The target is a D-serine deaminase-like pyridoxal phosphate-dependent protein from Rhizobiaceae, or possibly one domain of it. The site combines a short strand, the face of a helix and the adjoining loops.

Target sequence: MTRKRELSSPTPAETFVPAVSFTGYPDGKTPVQFIAGVESAPVSAEFAQLMREKGLVSTPEGDL

Starting binder, a 126-residue nanobody: QVQLQESGGGLVQAGGSLRLSCAASERISSNYLMGWFRQGPGKEREFAAAIYWRNGITYYADSVKGRFTISRDNDKNTVYLQMNSLKPDDTAVYYCAADKVDKSAFSDNSRMYDYWGQGTQVTVSS

The predicted pose of the binder on its target:
């Protein structure tokens, strides 16, 4: 059995596609430019989830 | 439930200064992010400055760095924006915003903020 079963939880490093361009500080210190429509560099799952909750992440299927 | 009230806007000549105030209706906890945004004629609302209440760490848009200073007064539940060396391009409605954030992550986008004031007009004449 070589296949690992993963939980549906986010991985430790996560990307997203921004809905709008913005400057984020994923660690609270270092500015990172996020460009609308361009997949981000890996960020923490907590940062990515916060951006999703605030509507800063493009969704493939419309609404929240 | 936070209500925000801006004050201090007005008409000022280029090169002048204004200080905006934003009073919060209830106790601001250490987990609040407070910000100032502005929307000029024919422009999108844009970030100007923000401060984390807990540690006082500040963020500024490049267009205002060195001219604007955000600060807070814990006793008065008030955030300030000191605006110096004002230019006609600073003409805008200035909005105070607040969000309860339980971590240090920051974004300069207005969608970060759940609570907004009504805005105060700043007009800088040439």
């Amino acid at each position: 059995m070589t296949r690992k079963r993963e939980l549906s939880s986010p991985t430790p490093a996560e990307t997203f596609v921004p809905a709008v361009s913005f400057t984020g500080y994923p660690d609270g210190k270092t500015p990172v430019q996020f460009i609308a429509g361009v997949e981000s560099a890996p960020v923490s799952a907590e940062f990515a989830q916060l951006m999703r909750e605030k509507g800063l992440v493009s969704t493939p299927e419309g609404d929240l | 439930q936070v209500q925000l009230q801006e004050s201090g806007g007005g008409l000022v000549q280029a090169g002048g200064s204004l200080r905006l105030s934003c009073a919060a209706s209830e106790r601001i906890s250490s987990n609040y992010l407070m910000g100032w945004f502005r929307q000029g004629p024919g422009k999108e609302r844009e970030f100007a400055a923000a401060i984390y209440w807990r540690n006082g760490i500040t963020y500024y848009a490049d267009s205002v760095k060195g001219r604007f200073t955000i600060s807070r007064d814990n006793d008065k539940n008030t955030v300030y924006l000191q605006m110096n060396s004002l230019k006609p391009d600073d003409t805008a409605v200035y909005y105070c915003a607040a969000d309860k954030v339980d971590k240090s992550a920051f974004s300069d986008n207005s969608r970060m903020y759940d609570y907004w004031g009504q805005g105060t007009q700043v007009t800088v004449s040439s």

Residues are numbered sequentially along each chain, not by an antibody scheme. All structures were computed, and each outcome came from comparing predicted interfaces, not from measurement.

The starting nanobody used mainly CDR3, which lay along target residues F22 to Y25 and reached the helix bearing F47, L50, M51 and K54. It served as the first working design, the one to which edits were applied.

The first design combined Y59V and M112E. Binder Y59, in CDR2, had touched target Y25 and G28 and hydrogen-bonded to the G28 backbone, while M112 had met target K54 through packing and a backbone hydrogen bond. Computationally, this binder bound less favorably than the working design. It could not be placed reliably on the target, so its contacts are unknown, but valine probably fell short of the loop that tyrosine reached.

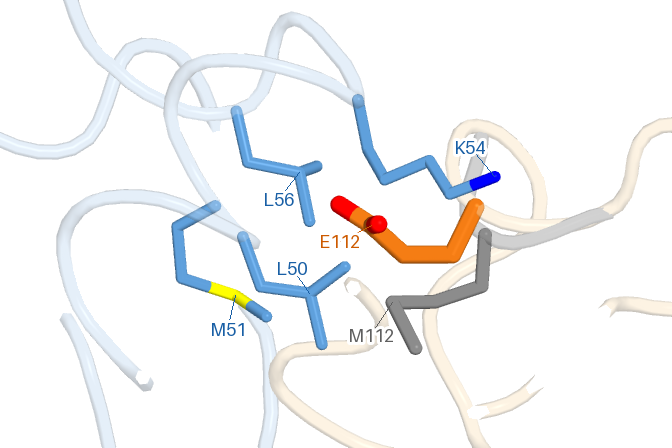
M112E overlaid on the earlier pose, with the old side chain gray, the new one orange and target L50, M51, K54 and L56 blue. In every panel, a dashed line is a polar contact in that particular model; the text goes by what most predictions agree on, which may be fewer bonds.

V101N and D102A changed two CDR3 residues that had no consistent contact with the target. Compared with the working design, this binder showed a gain in predicted affinity, and both edits were kept. Neither new residue engaged the target steadily, and binder K103 lost its contact with target E46, so the contacts do not explain the gain.

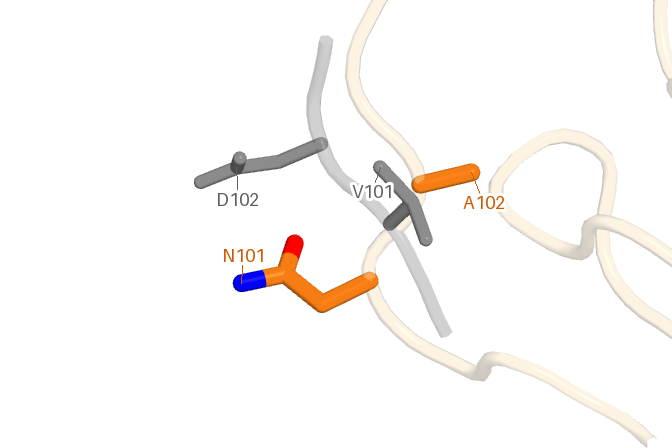
V101N and D102A, with the old binder overlaid on the new pose and no target residue near enough to draw.

Y59H came with S107D, replacing the tyrosine beside target Y25 and G28 and a serine that sat against target F22 and M51. Adding the pair was predicted to make binding much weaker. No dependable complex emerged; one likely cost was pressing a charged aspartate against nonpolar side chains.

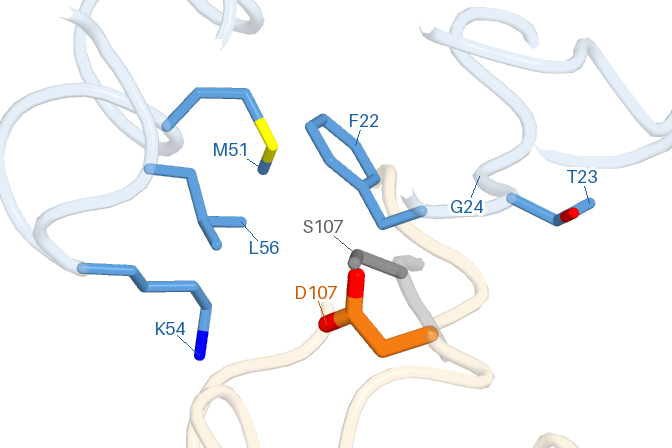
S107D among target F22, T23, G24, M51, K54 and L56.

S107T and M112L altered the serine touching target F22 and M51 and the methionine touching target K54. In the models, this binder bound far less favorably than the working design. Its placement was uncertain. Both edits are chemically mild but add branching, which suggests a close steric fit at one or both positions.

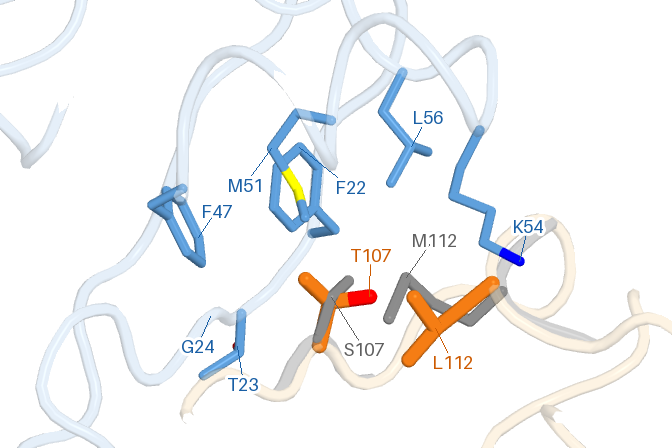
S107T and M112L with target F22, T23, G24, F47, M51, K54 and L56.

The next design paired S107L, beside target F22 and M51, with D108S. Binder D108 had rested on target T23 and hydrogen-bonded with its backbone. Predicted affinity fell sharply relative to the working design, and no clear binding mode was found. Leucine suits nonpolar neighbors, but it may have been too large here.

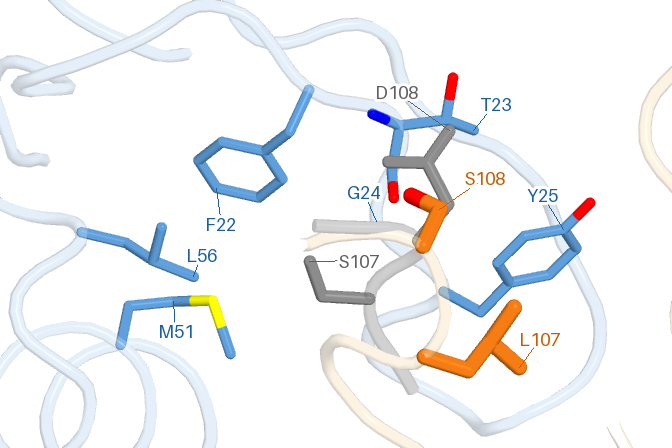
S107L and D108S overlaid on the earlier pose, near target F22 to Y25, M51 and L56.

F106V and D108W changed the residues whose backbones paired with target Y25 and T23, respectively. These edits were expected to weaken binding greatly. The binder had no well-defined position, perhaps because such different side-chain sizes disturbed the strand-like pairing.

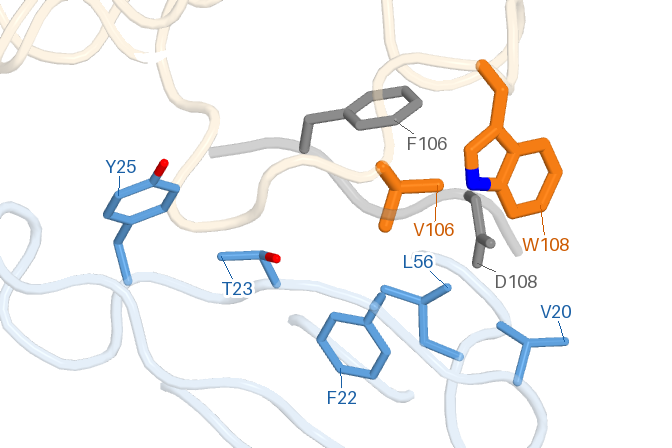
F106V and D108W with target V20, F22, T23, Y25 and L56.

F106Y, at the contact with target Y25, was tried with R111Y. Binder R111 had leaned on target L56 and hydrogen-bonded to the G55 backbone. Computed binding was far less favorable than for the working design. Without a trustworthy complex, the added hydroxyl at 106 and the lost arginine both remained plausible causes.

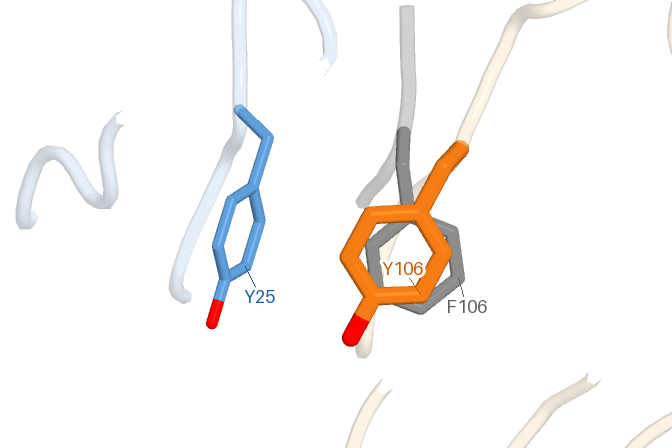
F106Y overlaid on the earlier pose beside target Y25.

F106L and D114W replaced the phenylalanine against target Y25 and an aspartate that only grazed target K54. The binder showed a large loss of predicted affinity and could not be positioned with confidence. Leucine keeps the nonpolar character but not the flat ring, which may have mattered, as may the bulk of tryptophan.

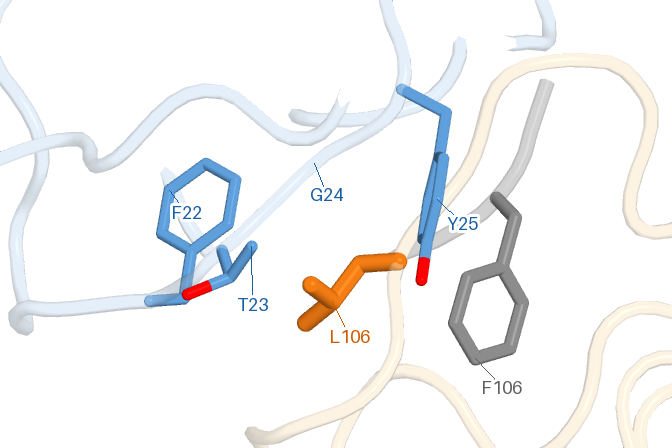
F106L with target F22, T23, G24 and Y25.

M112D alone changed the residue lying against target K54. This edit was predicted to make binding much weaker. No reliable arrangement resulted, despite the opposite charges of aspartate and lysine. Methionine's flexible, nonpolar chain probably suited the hydrocarbon stem of K54 better than a short acid did.

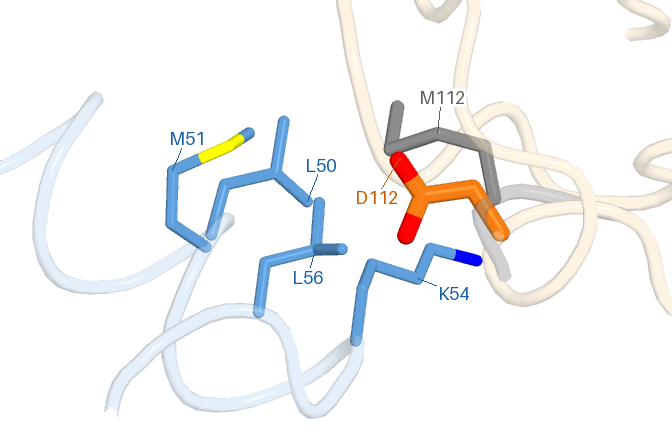
M112D overlaid on the earlier pose, with target L50, M51, K54 and L56.

F106H was then combined with D114W, at the contact with target Y25 and the marginal one with K54. Computationally, the binder bound much less favorably than the working design, and its orientation was unresolved. Histidine's smaller, more polar ring may be a poor substitute, though its effect could not be separated from that of D114W.

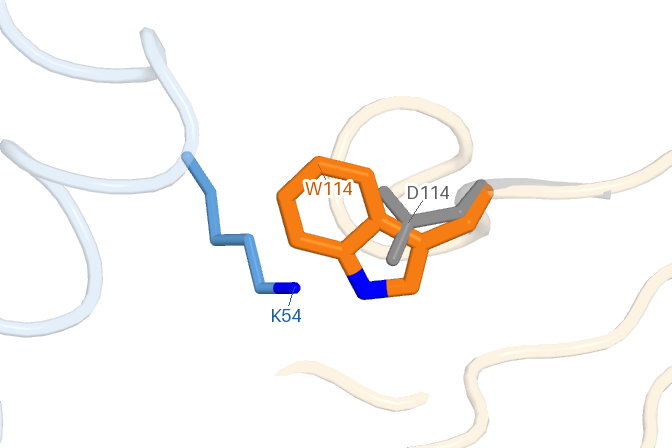
D114W overlaid on the earlier pose near target K54.

D99R and F106Y changed the aspartate that formed a salt bridge with target K54 and the ring beside target Y25. Against the working design, modelled affinity dropped steeply. The new contacts could not be established, but arginine would be expected to repel K54. F106Y may also have contributed.

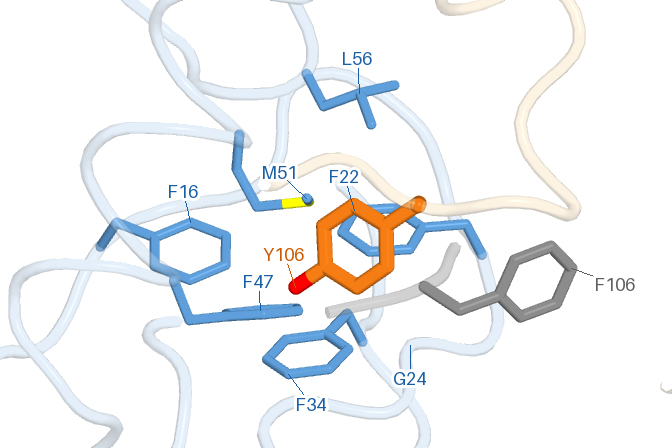
F106Y overlaid on the earlier pose among target F16, F22, G24, F34, F47, M51 and L56.

S107V and D108E altered the serine against target F22 and M51 and the aspartate paired with target T23. Together they were predicted to weaken binding greatly, leaving no credible complex. Like every other replacement for S107, valine is larger than serine, so crowding was a possible cause.

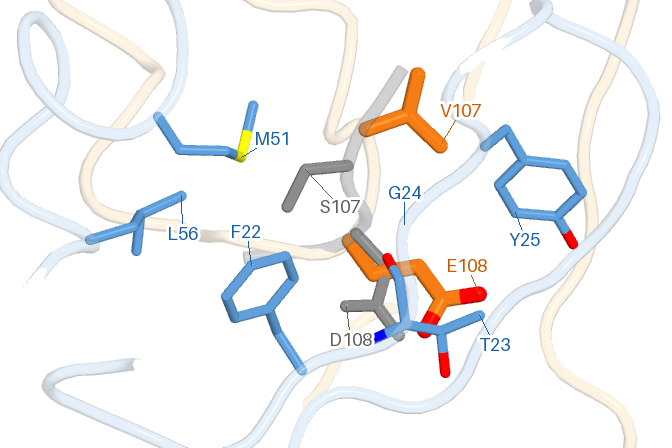
S107V and D108E overlaid on the earlier pose, with target F22 to Y25, M51 and L56.

D108E was next made alone, lengthening the acid at target T23 by one carbon. In the models, this binder bound far more favorably, and it became the working design. E108 kept the backbone pairing and packing with T23, gave up the other hydrogen bond to it, and now touched and hydrogen-bonded to target Y25. Binder S104 also gained a hydrogen bond to target E46. The longer reach probably explained the gain, and the result pointed to S107V as the harmful edit in the previous design.

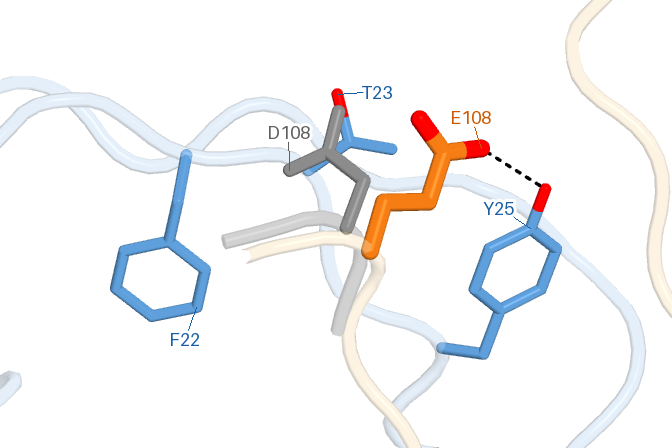
D108E with target F22, T23 and Y25.

N109H and R111K followed. In the working design, N109 touched target F22 and L56, while R111 touched target V20 and L56 and hydrogen-bonded to the G55 backbone. The binder showed a gain in predicted affinity, and both edits were carried forward. H109 lay against V20, F22 and L56, whereas K111 retained only L56. The histidine ring may have covered this nonpolar patch better, but neither edit was tested alone.

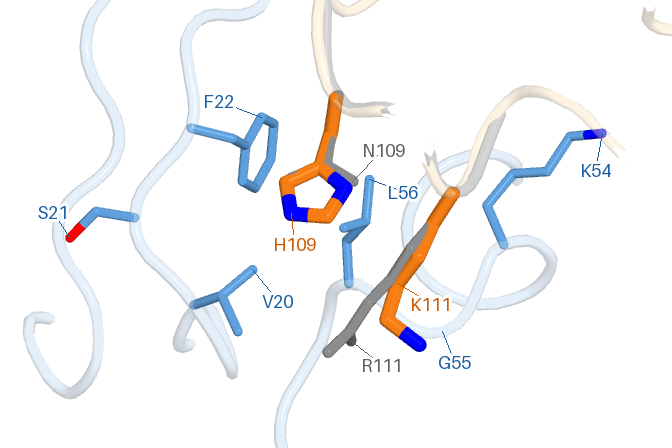
N109H and R111K with target V20, S21, F22, K54, G55 and L56.

M112W replaced a methionine that by now touched target M51 as well as K54. The edit was expected to make binding much weaker. Yet tryptophan kept those contacts and added target L50. Elsewhere, binder A105 traded target L50 for P26, and binder S104 and S107 gained hydrogen bonds to the target backbone. The added contacts do not explain the loss, although the bulky ring may have shifted CDR3 into a poorer fit.

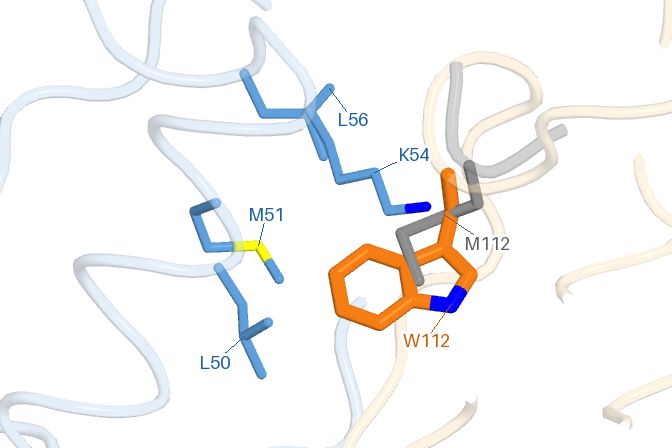
M112W with target L50, M51, K54 and L56.

M112A shortened the same side chain, against target M51 and K54, to a methyl group. Computed binding was far less favorable than for the working design, with no settled placement. Alanine presumably left unfilled the space that methionine had occupied on the helix.

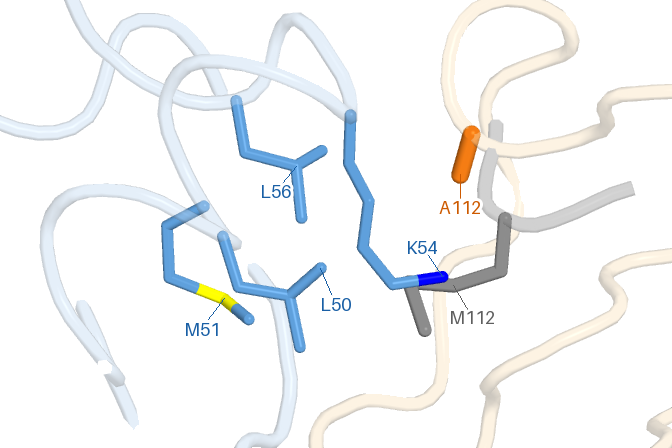
M112A with target L50, M51, K54 and L56.

S104K was combined with M112A. In the working design S104 had no persistent target contact, while M112 met target M51 and K54. This binder showed a large loss of predicted affinity. K104 formed a backbone hydrogen bond with target G28, and A112 held K54 but not M51. Binder D114 gained a salt bridge to K54 and A105 reached target P26, but binder K103 and A105 both left target L50. The new contacts apparently did not make up for the lost packing on the helix.

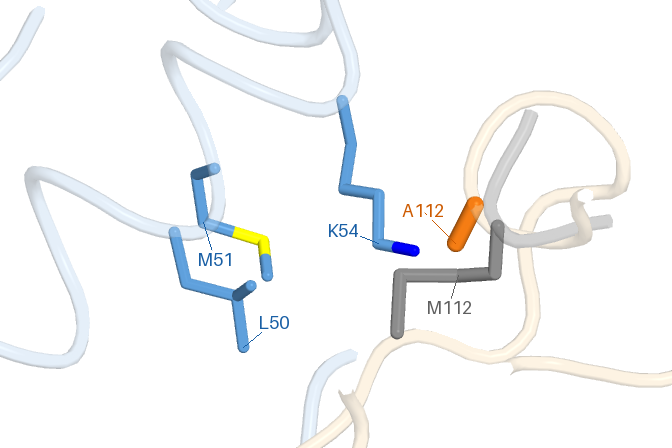
M112A with target L50, M51 and K54.

E108V replaced the glutamate that paired with target T23 and hydrogen-bonded to Y25. Adding it was predicted to make binding much weaker, and the complex could not be modelled reliably. Valine cannot make a side-chain hydrogen bond and probably lacked the reach for Y25.

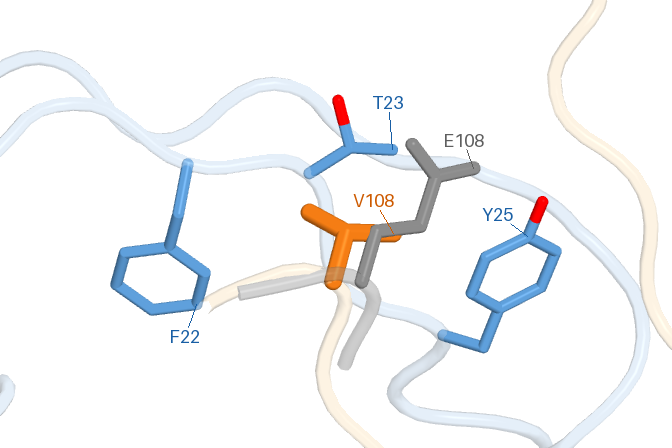
E108V overlaid on the earlier pose, with target F22, T23 and Y25.

The best design carried V101N, D102A, D108E, N109H and R111K, and was predicted to bind far better than the starting nanobody.

Final sequence: QVQLQESGGGLVQAGGSLRLSCAASERISSNYLMGWFRQGPGKEREFAAAIYWRNGITYYADSVKGRFTISRDNDKNTVYLQMNSLKPDDTAVYYCAADKNAKSAFSEHSKMYDYWGQGTQVTVSS

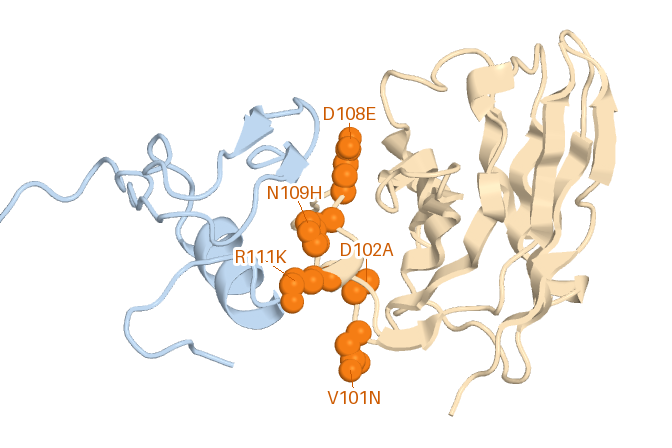
The final complex, with the target pale blue, the binder pale orange and side chains that differ from the start as orange spheres.

The predictions favor a CDR3 that pairs its backbone with target Y25 and T23 through positions 106 and 108 while covering the nonpolar face of the helix. The clearest preferences, from single edits, are for glutamate at 108, long enough to hydrogen-bond to Y25, and flexible methionine at 112, against target M51 and K54. Valine at 108 and aspartate, alanine or tryptophan at 112 are best avoided. Position 107 appears to need a small residue such as serine against target F22 and M51.

Paired edits give less certain support for phenylalanine at 106, tyrosine at 59 beside target Y25 and G28, an acid at 99 facing target K54, and histidine at 109 with lysine at 111 around target L56. Overall, the predictions favor side chains that fit closely and preserve the backbone pairing over added bulk or extra contacts alone.